Editing a nanobody against a cytidine deaminase

The target is a cytidine deaminase from Chloroflexota: MEITQEEKAELIQRALEARKYVYAPYSNYAVGAALLTESGDIFHGVNVENASYPLSMCAERNAVFKSISRGHKKFKAIVVATENGGSPCGACRQVLSEFGLHTLVITVNGEGQPTLETTVGDLLPDAFRPQDLPTV

The starting nanobody, numbered sequentially rather than by an antibody scheme, is: QVKLQQSGGGLVQPGGSLRLSCAASESISGVNVMGWYRQAPGNQRELVATISQRGSTYYADSVKGRFTISRDNAKNTVYLQMNNLEPGDTAVYYCNLLNIDDDGNVRIYWGQGTQVTVSS

Here is the predicted structure of the unmutated complex.
Amino acid sequence: MEITQEEKAELIQRALEARKYVYAPYSNYAVGAALLTESGDIFHGVNVENASYPLSMCAERNAVFKSISRGHKKFKAIVVATENGGSPCGACRQVLSEFGLHTLVITVNGEGQPTLETTVGDLLPDAFRPQDLPTV
Amino acid sequence: QVKLQQSGGGLVQPGGSLRLSCAASESISGVNVMGWYRQAPGNQRELVATISQRGSTYYADSVKGRFTISRDNAKNTVYLQMNNLEPGDTAVYYCNLLNIDDDGNVRIYWGQGTQVTVSS
């Protein structure tokens, strides 16, 4: 699935802006995400840390959950902004894969420069899919 | 080097209107998104509105229906029409431009800021 350069610019701007609203007092690592749906809507998320570390929630998953809560289940792309342009964690890759392997994943650094452009399927080869579950 | 020059702003009573302008010093290759942010004393800078070259817009919930962003691509200028101003709109307003050039490089430019004050 491809996006236009204008869509990419909008997503980068929104992901960078989202980083300002993170709750990351334990790591001080700000992650912002901007998720583009097939309908053209953009939903953003930020990482929200918890003192009980396993309860922390990444920006990508927060963006997906917001999109789903608004009835949007088909995605075109997600931009993930961090200071150094790091990749999504494995849990975030799995959550994204639930809604399709074609979704574009673009990571950018704190200046908005792309550091990785790929798909969910490339990031999670041989993903555990809904098709792997028994049908009853 | 691209510079963003802002104009407009000032003091207005509640319910009043203001129009902000921001001009880029030169045409920029590739694509861009222009927008407006604001920062009240003691707060973080927050996004107000954006507009793409094709006219696709986004508005923060706090300004929807009251503010209108527009642009003139020939003049490399973005505008913010602010209607029904409230004391909570008091802030320094910053113009922003995010560019992706023909080589894929991203550049971000900020204007100098313009004070908007809404008081009775």

All structures and effects on binding described here come from computation, not measurement.

The first step is Ile100Leu, in the binder's CDR3, where isoleucine rests against Lys8 and Ala9 of a target helix. Predicted affinity rises sharply, and this variant becomes the parent sequence. Leucine keeps both contacts and reaches target Gln5, while binder residues 104 and 105 gain hydrogen bonds to target Gln113. Moving the branch point away from the backbone probably lets the side chain lie better along the helix.

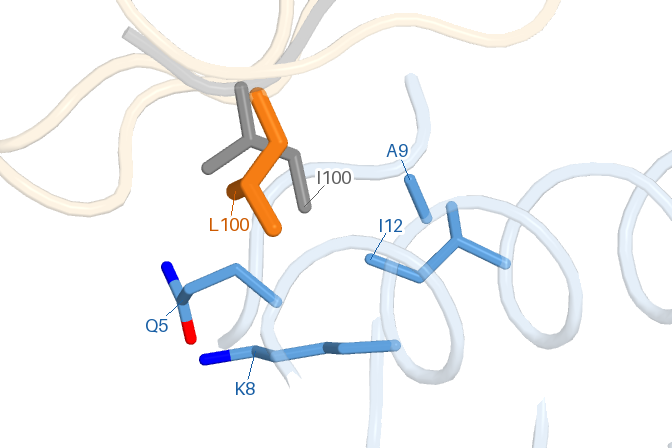
Ile100Leu beside Gln5, Lys8, Ala9 and Ile12, with the old side chain gray, the new one orange and target residues blue. Here and below, any dashes link polar atoms that lie close in one sampled model; the text counts only contacts that most of the models share.

Next comes Ser56Arg + Gly104Asn. Ser56, in CDR2, hydrogen-bonds to target Glu10, and Gly104 makes a backbone hydrogen bond to target Gln113. Predicted binding is improved, and both edits are kept. Arg56 forms a salt bridge with Glu10 and reaches the target's Gly40 backbone and Ile42. Asn104 retains the backbone bond, adds hydrogen bonds to target Lys8 and Glu117, and lies against Pro114. Both apparently find polar partners beyond the old residues' reach, so the credit cannot be divided.

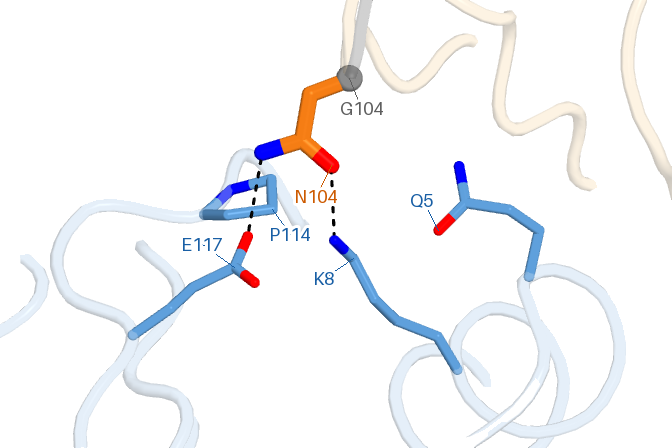
Gly104Asn with target Gln5, Lys8, Pro114 and Glu117.

Asp103Asn + Arg107Tyr alters two CDR3 residues that have no lasting contact with the target. Predicted binding is unchanged, and the parent sequence stays. The replacements make no steady contact either, which likely explains the tolerance.

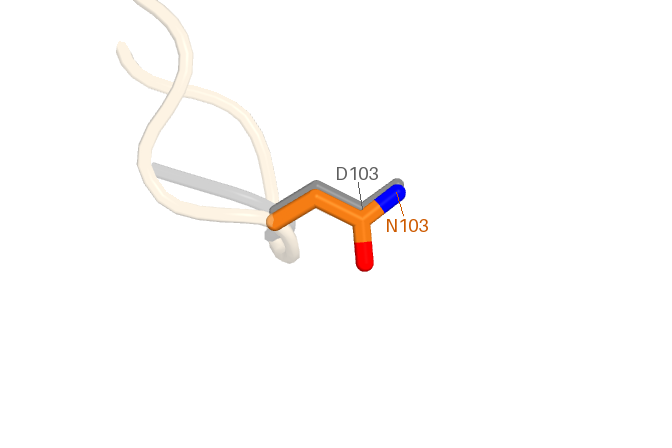
Asp103Asn, with no target residue near enough to draw.

The fourth step is Thr50Ser + Leu98Tyr + Leu100Pro + Ile108Val. Leu98 sits on target Ala9 and Gln13, Leu100 covers Gln5, Lys8 and Ala9, and the other two only graze the target. Predicted affinity is far lower, and the edits are dropped. No reliable binding mode emerges. Proline, which constrains the backbone and removes leucine's reach, is one suspect among four.

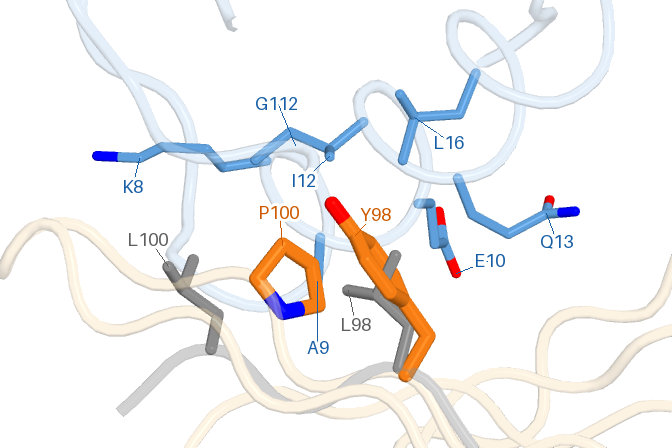
Leu98Tyr and Leu100Pro laid onto the earlier pose, near target Lys8, Ala9, Ile12 and Gln13.

Leu100Asn changes only the leucine over target Gln5, Lys8 and Ala9. Predicted binding is much weaker, so leucine remains. The complex has no dependable placement. Asparagine is close to leucine in size but polar, suggesting that this patch needs a nonpolar cover.

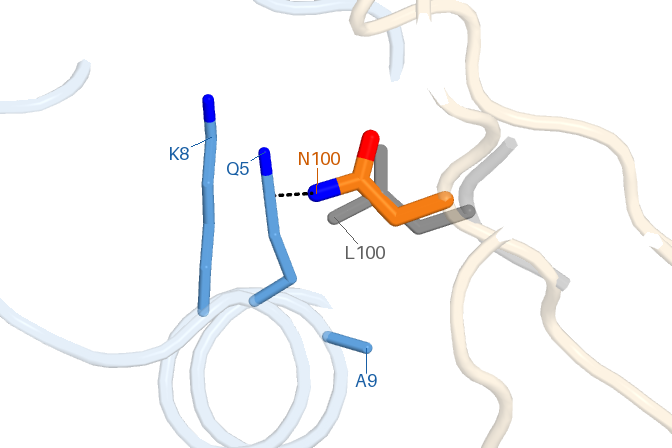
Leu100Asn near target Gln5, Lys8 and Ala9.

Val33Ile enlarges a CDR1 residue lying on target Ala9 and Glu10. Predicted affinity holds level, and the edit is not adopted. Isoleucine touches the same pair, so its extra carbon seems to fit without adding much.

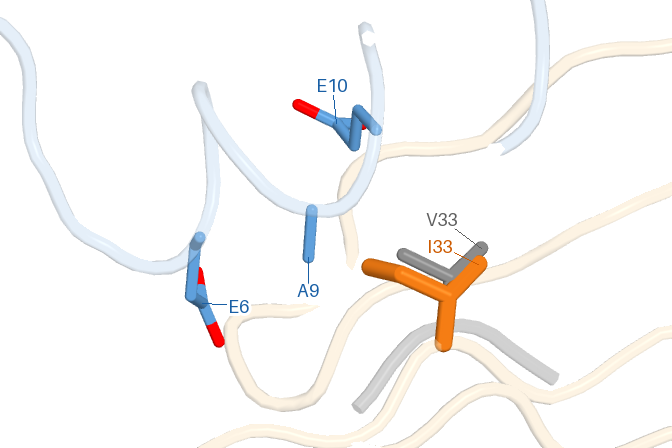
Val33Ile beside target Glu6, Ala9 and Glu10.

Ser52Asp + Arg56Tyr + Leu100Arg + Val106Ile follows. Ser52 hydrogen-bonds to target Glu6 and Glu10, Arg56 pairs with Glu10, Leu100 lies on the helix, and Val106 meets the target loop at Gly112 and Gln113. Predicted affinity falls steeply, and the variant is discarded. Its position on the target is uncertain. Plausible causes include an aspartate facing two glutamates, the missing salt bridge, and an arginine beside target Lys8.

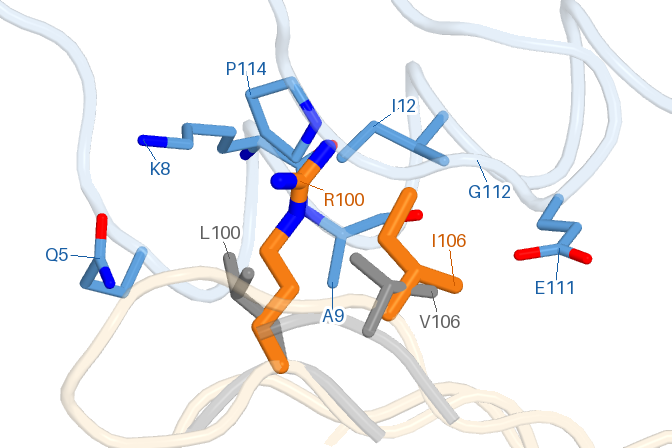
Leu100Arg and Val106Ile laid onto the earlier pose, near target Lys8, Ala9, Gly112 and Pro114.

In Ser52Thr + Thr57Ile + Leu98Tyr + Ile108Asn, the old serine bonds to target Glu6 and Glu10, and Leu98 touches Ala9 and Gln13. Thr57 has no steady partner, and Ile108 brushes target Leu16 and Glu111. Predicted binding is greatly reduced, leaving the parent sequence in place. Thr52 loses Glu10, but Tyr98 gains target Ile12 and a hydrogen bond to the Gly112 backbone, and Asn108 bonds to the Glu111 backbone. These contacts do not explain the decline, though burying new polar groups may cost more than their bonds return.

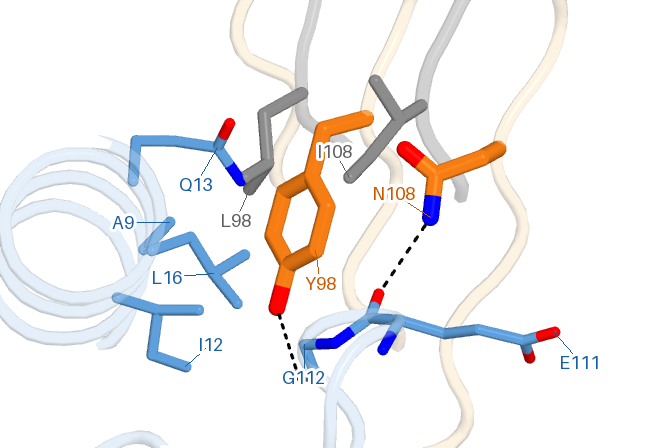
Leu98Tyr and Ile108Asn with target Ala9, Ile12, Gln13, Leu16, Glu111 and Gly112.

The ninth step is Arg54Thr + Tyr58Thr + Asp101Thr + Asn105Arg. Arg54 forms a salt bridge with target Glu6, Tyr58 leans on Arg14, and the remaining two skim Gln5 and Gln113. Predicted affinity is about the same, and nothing is carried forward. Thr54 hardly reaches Glu6, Thr58 still meets Arg14, and Thr101 makes a backbone hydrogen bond to Gln5. The salt bridge appears dispensable, unless another edit offsets its loss.

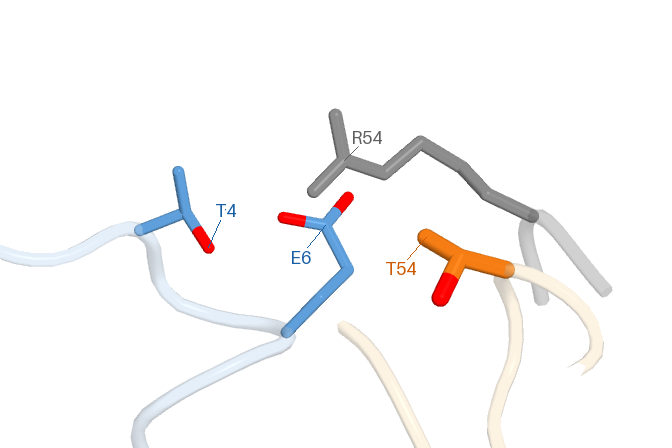
Arg54Thr near target Thr4 and Glu6.

Arg56Leu + Asn104Leu replaces the arginine paired with target Glu10 and the asparagine bonded to Lys8, Gln113 and Glu117. Predicted binding is far weaker, and both edits are set aside. The nanobody docks differently, with Leu56 at target Gln113 and Leu104 on Leu16 and Glu17. The lost polar side chains may have helped fix its orientation.

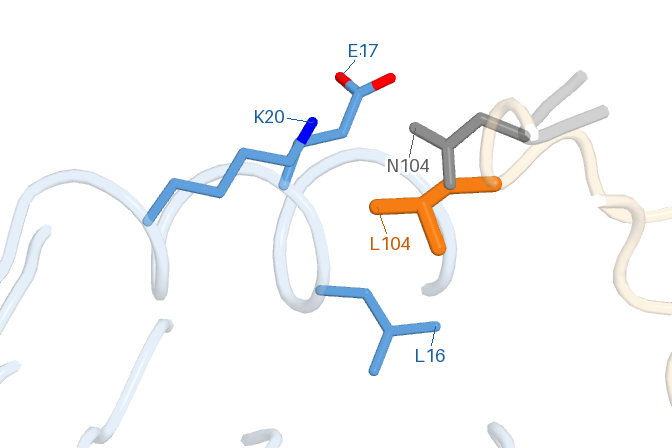
Asn104Leu, with the old binder laid onto the new pose, near target Leu16, Glu17 and Lys20.

Ile28Val + Val33Ile + Ser52Thr + Leu98Phe comes next. Ile28 has no steady contact, Val33 lies on target Ala9 and Glu10, Ser52 bonds to Glu6 and Glu10, and Leu98 rests on Ala9 and Gln13. Predicted affinity is higher, making this the new parent sequence. Phe98 extends to target Ile12 and Leu16, Ile33 adds Gln13, and Thr52 keeps the Glu6 bond, while binder Arg54 loses its salt bridge. A nonpolar ring spanning that hydrophobic patch is a likely contributor, although this step does not isolate it.

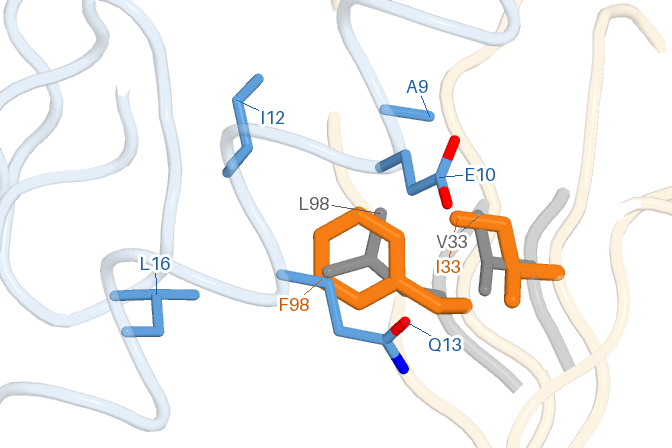
Leu98Phe and Val33Ile against target Ala9, Glu10, Ile12, Gln13 and Leu16.

Tyr58Phe removes the hydroxyl from the ring resting on target Arg14. There is no appreciable change in predicted binding, and tyrosine stays. Phenylalanine keeps the contact, so the hydroxyl seems unnecessary.

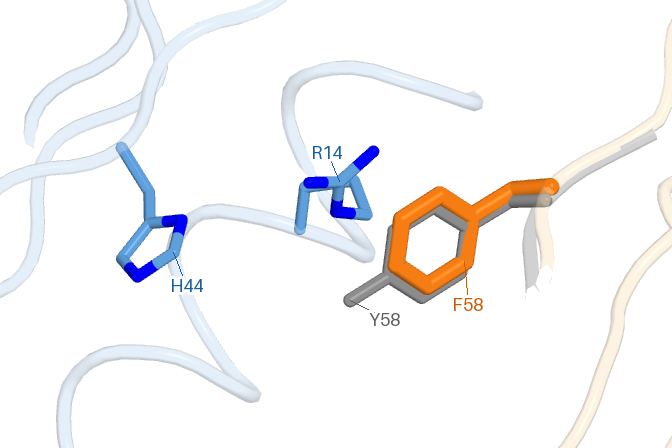
Tyr58Phe near target Arg14 and His44.

Arg54Tyr changes a residue that now touches target Glu6 and bonds to it through the backbone. Predicted affinity is essentially unaltered, and the parent sequence stands. Tyrosine preserves both interactions, which evidently need no positive charge.

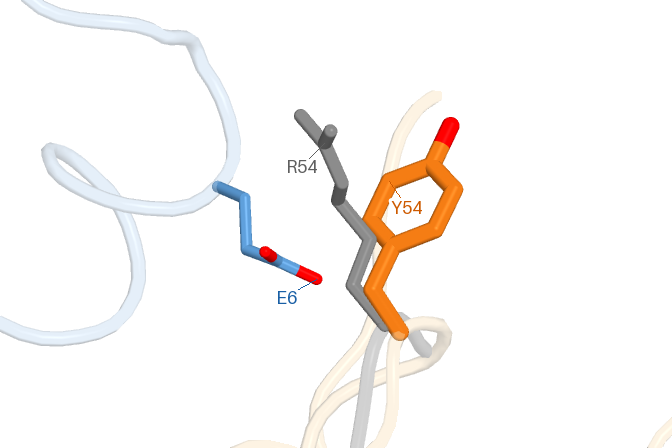
Arg54Tyr beside target Glu6.

The next step is Arg56Leu + Tyr58Phe + Leu100Met + Asp101Asn. Arg56 engages target Glu10 and Gly40, Tyr58 meets Arg14, Leu100 covers Lys8 and Ala9, and Asp101 grazes Gln5. Predicted affinity falls a long way, and the variant is dropped. Met100 still covers its patch, but Leu56 scarcely touches Glu10, and binder Asn104 loses its backbone bond to target Gln113. Since Tyr58Phe alone is neutral, the missing salt bridge is a reasonable, unproven explanation.

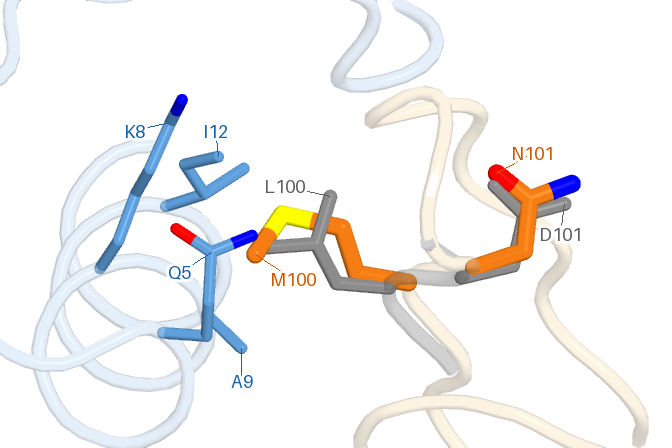
Leu100Met and Asp101Asn near target Gln5, Lys8, Ala9 and Ile12.

Phe98Lys exchanges the ring spanning target Ala9, Ile12, Gln13 and Leu16. Predicted binding is severely reduced, so phenylalanine is retained. Lysine contacts only Gln13, and binder Asn96 loses its hydrogen bond to that residue. Lysine's own bond to Gln13 apparently cannot repay the loss of hydrophobic packing.

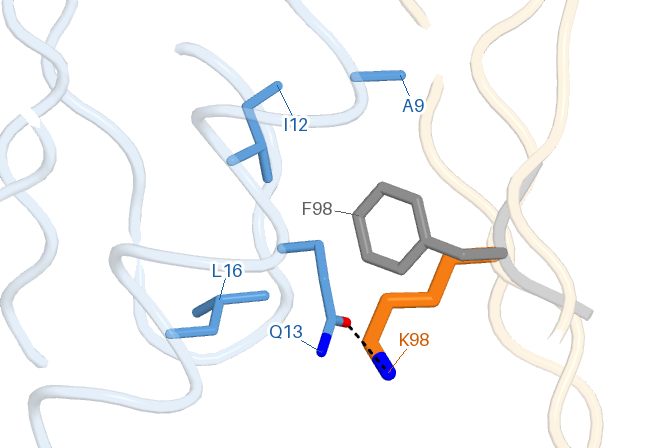
Phe98Lys with target Ala9, Ile12, Gln13 and Leu16.

Ile33His + Tyr58Trp alters the residue on target Ala9, Glu10 and Gln13 and the one on Arg14. Predicted affinity is lower, and neither edit is kept. Both preserve their contacts, and His33 adds a hydrogen bond to Gln13. However, binder Thr52 loses its bond to target Glu6 and Phe98 slips off Leu16, suggesting that the bulkier rings disturb the surrounding fit.

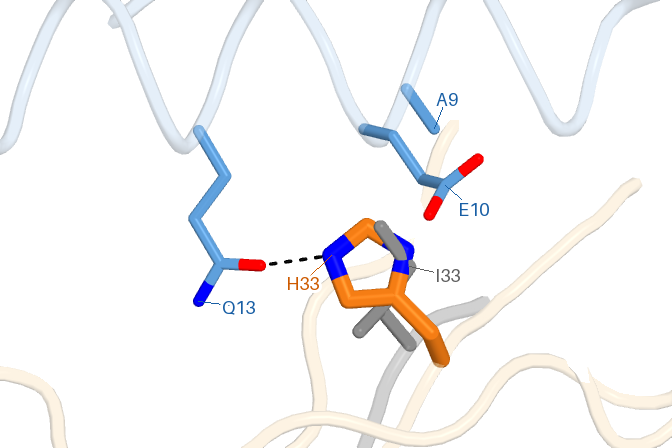
Ile33His against target Ala9, Glu10 and Gln13.

Val31Phe + Ile33Val + Gln53Tyr + Phe98Ser edits four residues along the target helix. Val31 touches Gln5 and Glu6, Ile33 sits over Ala9, Glu10 and Gln13, Gln53 bonds to Glu6 through its backbone, and Phe98 covers the hydrophobic patch. Predicted binding is very much weaker, and the parent sequence is retained. No convincing complex is modelled. Serine is probably too small and polar to replace the ring, though the other edits may contribute.

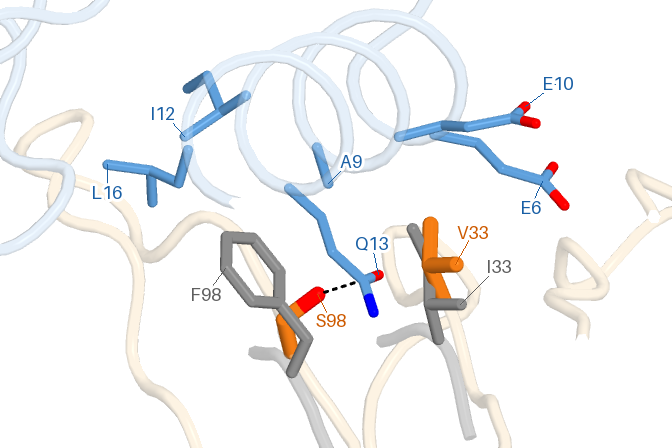
Phe98Ser and Ile33Val near target Ala9, Glu10, Ile12, Gln13 and Leu16.

Arg54Ser + Leu100Lys changes the residue at target Glu6 and the one over Lys8 and Ala9. Predicted affinity falls, and the edits are not taken up. Ser54 still bonds to Glu6, and Lys100 keeps the packing and bonds to Gln5, but binder Asn104 loses its hydrogen bonds to target Lys8, Gln113 and Glu117. Given the tolerance at position 54, the likelier cause is a positive charge near Lys8 unsettling CDR3.

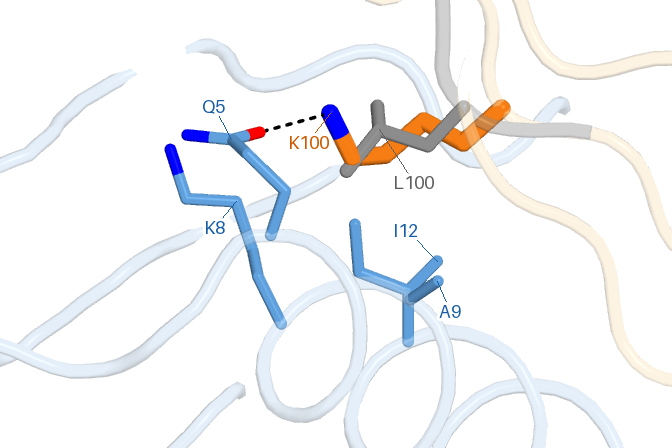
Arg54Ser's partner edit, Leu100Lys, beside target Gln5, Lys8, Ala9 and Ile12.

The best design overall carries Ile28Val + Val33Ile + Ser52Thr + Ser56Arg + Leu98Phe + Ile100Leu + Gly104Asn, and its predicted affinity is far higher than at the start. Its sequence is: QVKLQQSGGGLVQPGGSLRLSCAASESVSGVNIMGWYRQAPGNQRELVATITQRGRTYYADSVKGRFTISRDNAKNTVYLQMNNLEPGDTAVYYCNLFNLDDDNNVRIYWGQGTQVTVSS

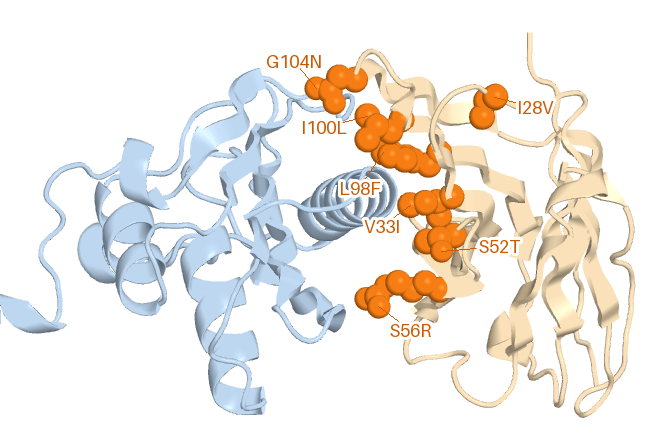
The final complex, with the target pale blue, the binder pale orange and side chains that differ from the start as orange spheres.

The predictions favor a binder that covers the target helix around Ala9 with nonpolar side chains: leucine at binder position 100, phenylalanine at 98 reaching target Ile12 and Leu16, and valine or isoleucine at 33. Around this core they favor Arg56 for target Glu10, a small hydroxyl-bearing residue at 52 for Glu6, and Asn104 for Lys8, Gln113 and Glu117, although these were never varied singly. Binder positions 54, 58, 103 and 107 allow some latitude. The changes to avoid are polar or charged residues at 98 and 100, even when they add a hydrogen bond, and nonpolar replacements for the polar anchors at 56 and 104.